Designing a minibinder for a WbuC family protein

The target is a WbuC family cupin fold metalloprotein from Victivallis.

Target sequence: MKTVDNAKIAELLKEAAASPRRRTHFNLHESTDDPTNRLLVVCQPDTVIAPHRHMTKWELFTILEGKIAAYTYDDDGNVQEKVILGEDAKIVEIPAAVWHNFVALTPACAMEVKYGPYAPLTAEEKAPFTGVLPE

Starting minibinder: NYGGGVETEEQKPMRKILEKIARLIMPVIVAEYRREKGVPMTPKEYRLMFRAVFAVLLDEFLYPNEPAV

Modelled complex:
Amino acid sequence: MKTVDNAKIAELLKEAAASPRRRTHFNLHESTDDPTNRLLVVCQPDTVIAPHRHMTKWELFTILEGKIAAYTYDDDGNVQEKVILGEDAKIVEIPAAVWHNFVALTPACAMEVKYGPYAPLTAEEKAPFTGVLPE
Amino acid sequence: NYGGGVETEEQKPMRKILEKIARLIMPVIVAEYRREKGVPMTPKEYRLMFRAVFAVLLDEFLYPNEPAV
């Protein structure tokens, strides 16, 4: 049995604040070969997550601490949808091939579940536009 | 195993190089912004754009094997 308690989340929030990317993650999956990626994503209000898509992978993003704005985009970089996790909803599913990013509104921790083994983003999966930036 | 919040001593030289690269890219971005928008980039916009450029460089070169969100 593997667990994450409030003390662990607090520790991860401090690690995110100390990191160059202003974020960290904590893997629940055993290896990158696991057919289902399961991890905590932990960020700060100034964390920048570049817009991207996963051509073959859906993902679930569930808020555990704080608030995160989730954005989707069309191919021109216009915002299509916005949801504030921790305010409007607790869970968002991002379908495969949808441009998206996240902006933390507070120090925040979310659980991510993603289909398939880890694969790095391809060139076509990286957005040619900037997306919404933190305030 | 590496979820790495805290920067290691081995990572520090690369982070510093990437930060310098981001600073070297910024004049090109500032010039394009002025050309396209017709006005100078504000100091706030500069800081936000720098963070975006630096985040991309960090993802590409310091954290290439970490999951995308």

All structures and binding effects here are computed, and only experiments could confirm them.

We begin with two replacements in the binder, A to H at position 52 and P to K at position 64. Predicted binding is essentially unchanged. In the second helix, A52 rests against the target's L133, and histidine also reaches T130. Loop position 64 only grazes the target's Y118 with either side chain. The added contact brings no net gain, so we keep the starting design.

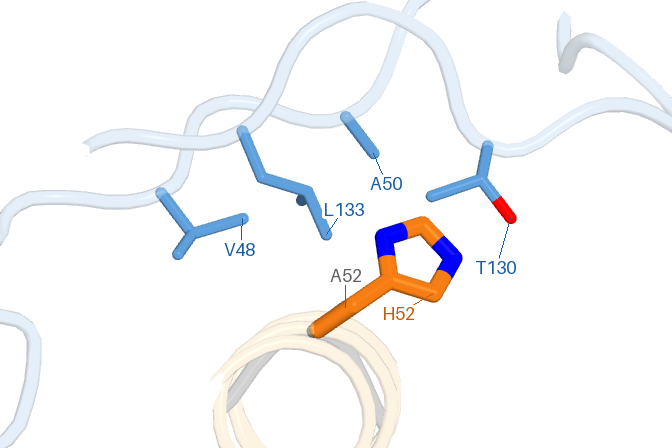
A to H at position 52 near target V48, A50, T130 and L133, with the old side chain gray, the new one orange and target residues blue. Here and below, any dashes link polar atoms that lie close in one sampled model; a bond that most other predictions lack is treated as absent in the text.

The next step is L to V at position 58, and the result is a far poorer predicted binder. From the second helix, L58 lies against the target's P20 and R21. With valine, the binder has no reliable placement. Valine is shorter and branches close to the backbone, so it may fail to reach that surface or sit less comfortably in the helix.

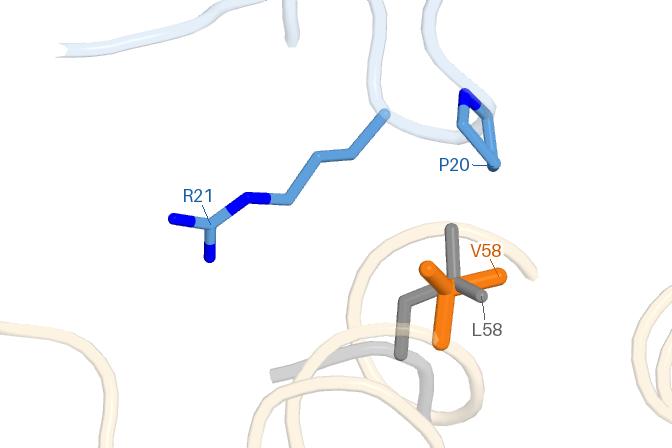
L to V at position 58, beside target P20 and R21.

Now take V to A at position 69, the binder's C-terminus. The modelled interaction stays about as strong. Valine nestles among the target's V41, I49, F61 and F102, with a backbone hydrogen bond to H100. Alanine keeps I49, F102 and H100 and adds a backbone hydrogen bond to H52, which may offset the lost packing. We leave the design as it is.

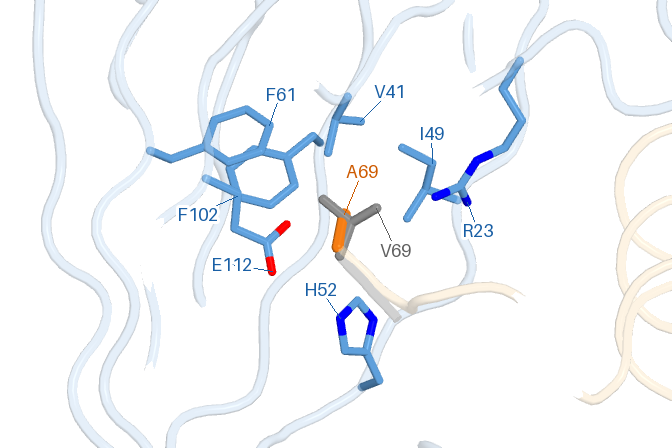
V to A at position 69, with target V41, I49, H52, F61 and F102 nearby.

Three replacements come together here: D to H at position 59, Y to W at position 63 and V to T at position 69. They are predicted to impair binding severely, and no dependable complex emerges. Originally, D59 forms salt bridges with the target's R21 and R23, and Y63 leans on R21. Histidine removes the negative charge, tryptophan adds bulk, and threonine brings a hydroxyl into the largely nonpolar pocket around V69. Any of these could contribute.

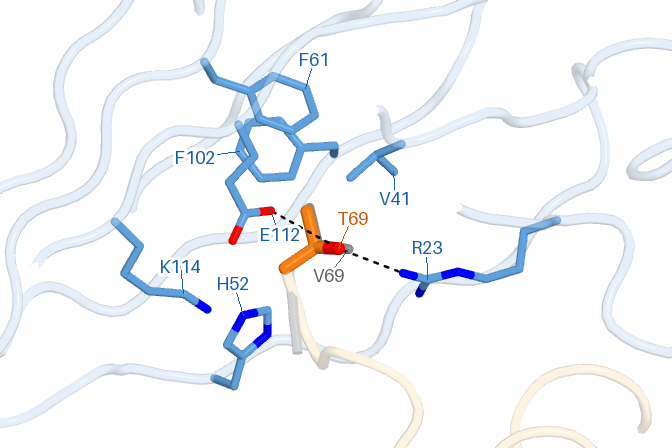
V to T at position 69, among target V41, H52, F61 and F102.

We next try L to M at position 48, D to Q at position 59 and E to R at position 66. The modelled interaction gets much weaker, with no clear binding arrangement. L48 has only glancing contact with the target's tail, but D59 and E66 both pair with the target's R21. Neutralizing one acid and reversing the other's charge probably leaves that arginine facing repulsion where it had partners.

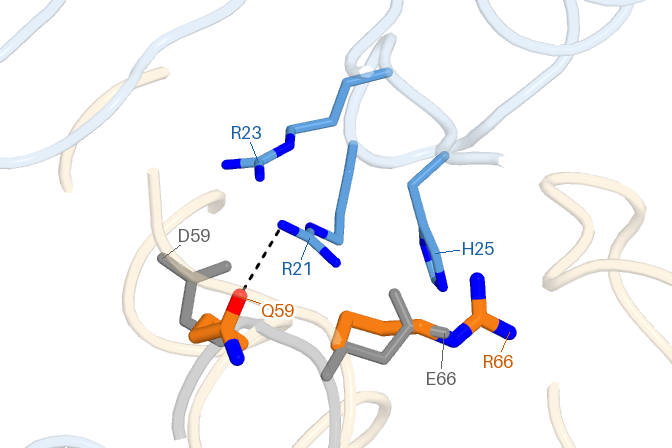
E to R at position 66 and D to Q at position 59, near target R21, R23 and H25.

In the binder's opening loop, we change G to T at position 3 and G to N at position 5. This is predicted to diminish binding. Position 3 makes little contact either way. G5 has a backbone hydrogen bond with the target's S19, whereas asparagine bonds to R21 and the R23 backbone and lies against R23 and T24. These new contacts don't explain the decline, though the loop may need glycine's flexibility.

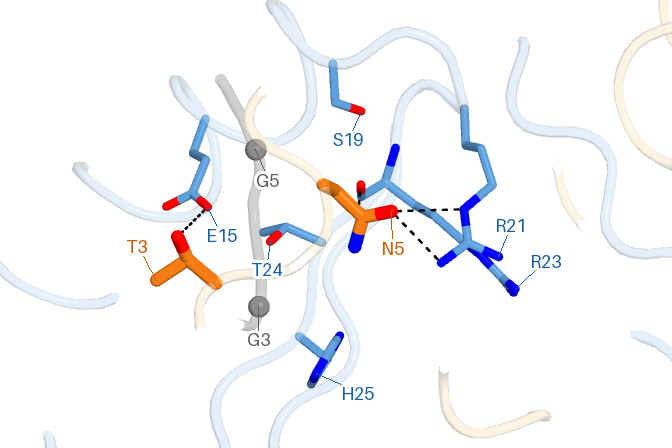
G to N at position 5 and G to T at position 3, alongside target E15, S19, R21, R23, T24 and H25.

Consider D to N at position 59 with Y to F at position 63. This variant is a poorer predicted binder, and its position on the target is uncertain. Phenylalanine keeps the ring that sat against the target's R21, while asparagine keeps aspartate's shape but cannot form its salt bridges to R21 and R23. Lost charge is the likelier cause, although the missing tyrosine hydroxyl cannot be ruled out.

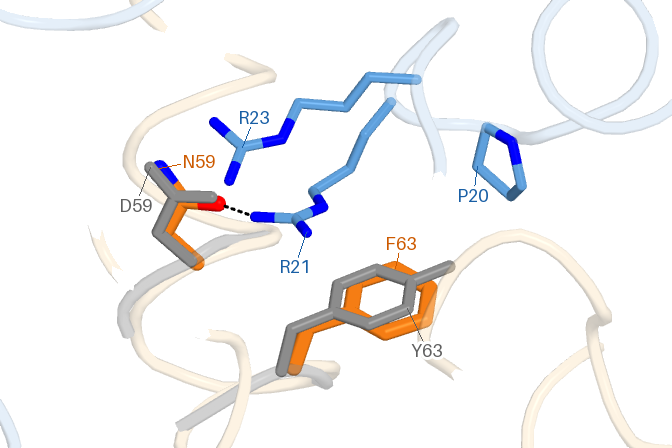
Y to F at position 63 and D to N at position 59, beside target P20, R21 and R23.

The following step combines E to L at position 7, E to W at position 60 and A to R at position 68. Predicted binding diminishes sharply, leaving no trustworthy placement. Before the change, E7 touches the target's P20, E60 forms a salt bridge with K126, and A68 sits against L121 with its backbone bonded to K114. Tryptophan cannot keep that salt bridge, and arginine brings bulk and positive charge near K114. We cannot separate these effects.

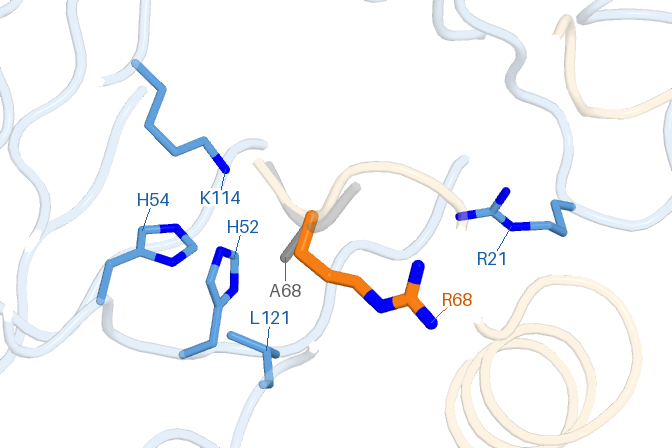
A to R at position 68, near target R21, H52, H54, K114 and L121.

Then come K to P at position 44 and E to L at position 66. Together they make a much poorer predicted binder, whose docking is unresolved. K44 only brushes the target's E135, but proline could disturb the binder's second helix. Leucine, meanwhile, cannot replace the salt bridge from E66 to the target's R21.

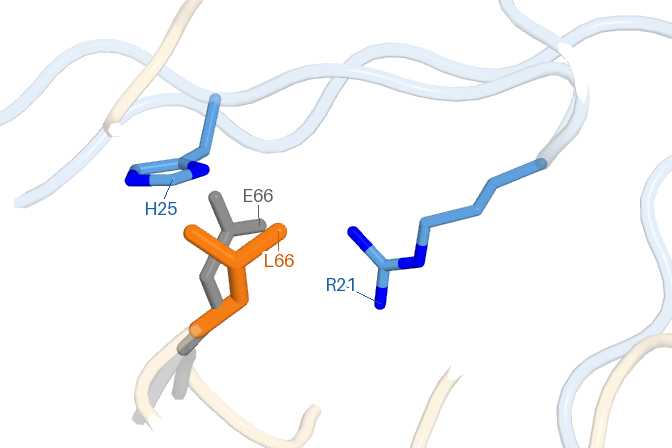
E to L at position 66, next to target R21 and H25.

With D to E at position 59 and A to Y at position 68, the modelled interaction gets weaker. Glutamate preserves the salt bridges to the target's R21 and R23. Tyrosine keeps the contacts with K114 and L121 and adds H52. The contacts offer no clear reason for the loss, though either larger side chain might strain the fit.

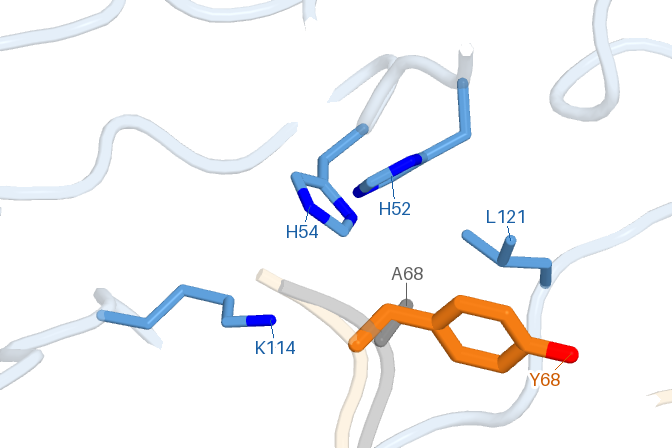
A to Y at position 68, surrounded by target H52, H54, K114 and L121.

Still working from the starting design, we change L to M at position 58, E to D at position 66 and V to A at position 69. The combination is predicted to improve binding. Methionine, long and flexible, keeps leucine's contacts with the target's P20 and R21. D66 retains the R21 salt bridge and H25 contact, and gains a backbone hydrogen bond involving Y118. A69 stays in its pocket but loses F61. Since that replacement made little difference alone, the benefit may lie with the other two or with the combination. All three go into the best design so far.

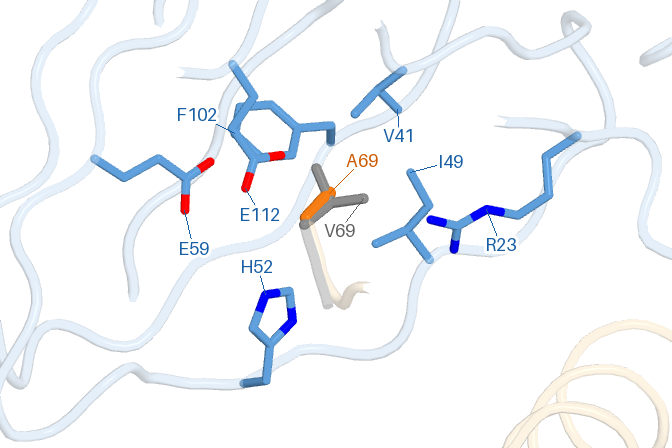
V to A at position 69, with target V41, I49, H52 and F102 around it.

On this new background, G to K at position 5 and D to E at position 66 are predicted to impair binding. Glutamate keeps its links to the target's R21 and Y118 and hydrogen bonds to H25. Where glycine barely met the target, lysine lies against E15 but also approaches the positively charged K8. The binder's Y2 loses its contacts with target K8 and E11. Repulsion and a shifted loop are plausible causes, though the longer acid may also matter.

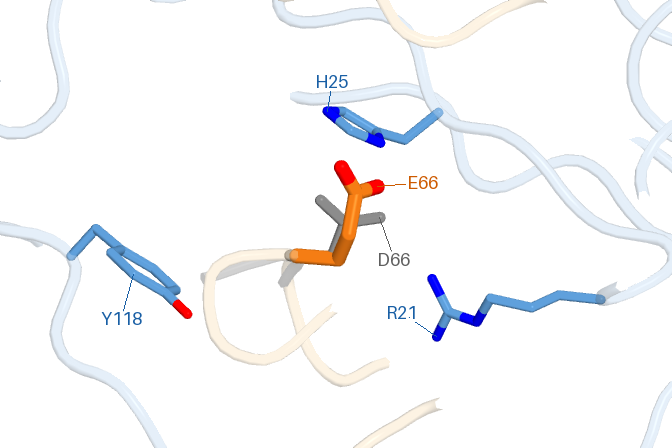
D to E at position 66, near target R21, H25 and Y118.

A single replacement follows, A to Y at position 52, and it is predicted to boost binding. Tyrosine extends alanine's contact with the target's L133 to T130, and the binder's M49 now meets T130 too. Histidine reached the same pair earlier without a gain, so the larger ring may cover this patch better, although the rest of that design also differed. We carry Y52 forward.

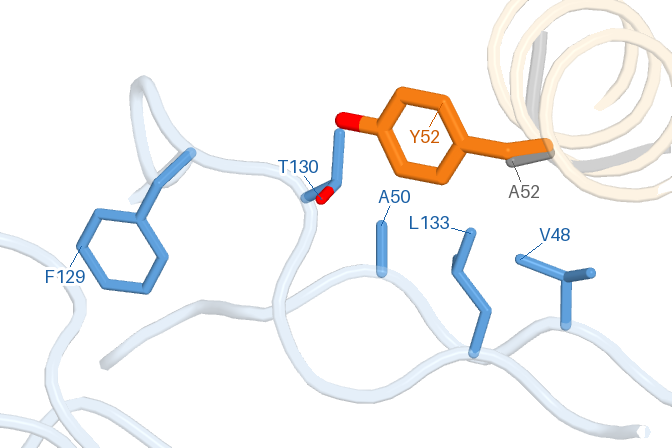
A to Y at position 52, facing target V48, A50, F129, T130 and L133.

What about D to W at position 66? The modelled interaction gets weaker. Tryptophan spreads across the target's R21, R23, T24 and H25, but the R21 salt bridge and the backbone bond with Y118 disappear. Broader packing apparently cannot make up for these polar interactions, so D66 stays.

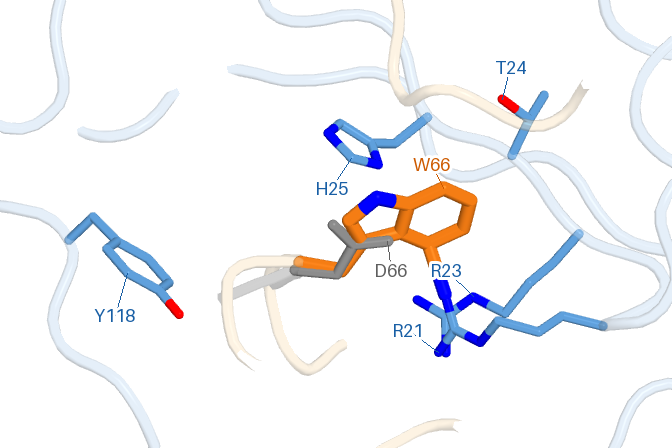
D to W at position 66, beside target R21, R23, T24, H25 and Y118.

Next we pair Y to D at position 2 with L to K at position 48, and obtain a better predicted binder. Y2 had been resting on the target's F26, while aspartate makes no lasting contact. Position 48 shifts from the target's E135 to L133, and the binder's Y52 now also meets target V48. A snugger fit around Y52 could help, but the contacts don't single out either replacement. Both join the best design so far.

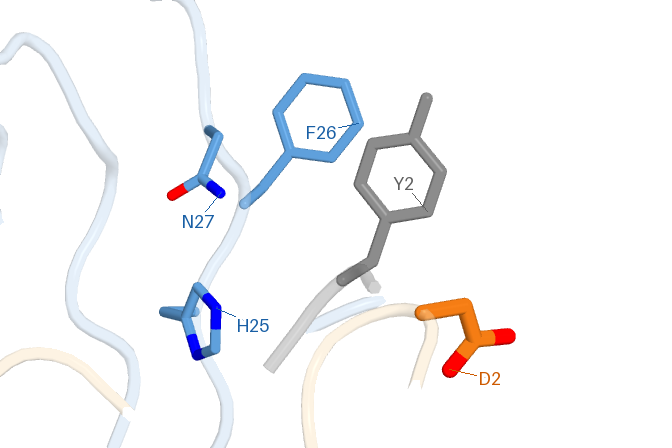
Y to D at position 2, near target H25, F26 and N27.

Changing A to G at position 68 leaves predicted binding about level. Glycine gives up alanine's packing against the target's H52 and L121 but makes a backbone hydrogen bond to K114, and the binder's P67 gains contact with Y118. These changes may balance out, and we keep alanine.

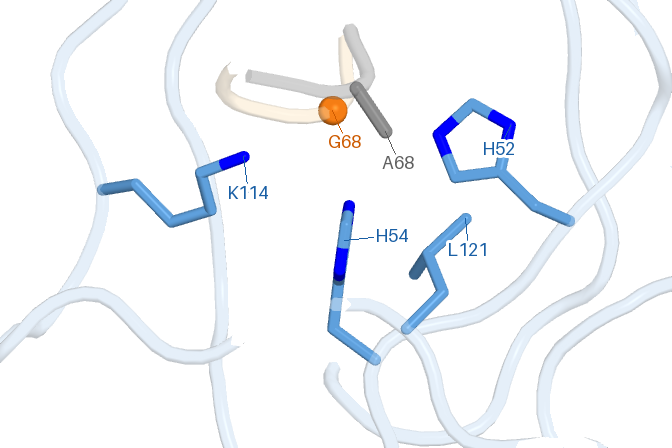
A to G at position 68, among target H52, H54, K114 and L121.

The best design overall carries D2, K48, Y52, M58, D66 and A69. It is a far better predicted binder than the starting design, with a confidently modelled interface.

Final sequence: NDGGGVETEEQKPMRKILEKIARLIMPVIVAEYRREKGVPMTPKEYRKMFRYVFAVLMDEFLYPNDPAA

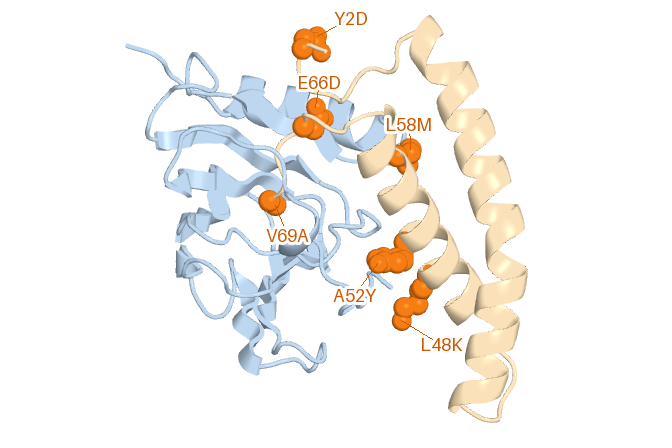
The whole final complex, with the target pale blue, the binder pale orange and side chains that differ from the start as orange spheres.

So what does this target want? The predictions favor acids around its R21, with aspartate at binder positions 59 and 66. Every variant lacking either charge fares worse, although only position 66 is tested alone. Binder Y63 also lies against R21, and E60 pairs with the target's K126. At position 58, the predictions favor methionine or leucine against the target's P20 and R21, and strongly disfavor valine. At position 52, they favor tyrosine across the target's V48, T130 and L133.

The binder's tail appears to suit compact side chains: proline at 67 against the target's H25 and L39, alanine or glycine at 68, and alanine or valine at 69 beside V41 and F102. In the opening loop, the predictions favor keeping G3 and G5, whose backbones end up bonding to the target's E15, T24 and H25. Bulk at position 68 and proline at position 44 are best avoided, with the caution that both appear only alongside other replacements.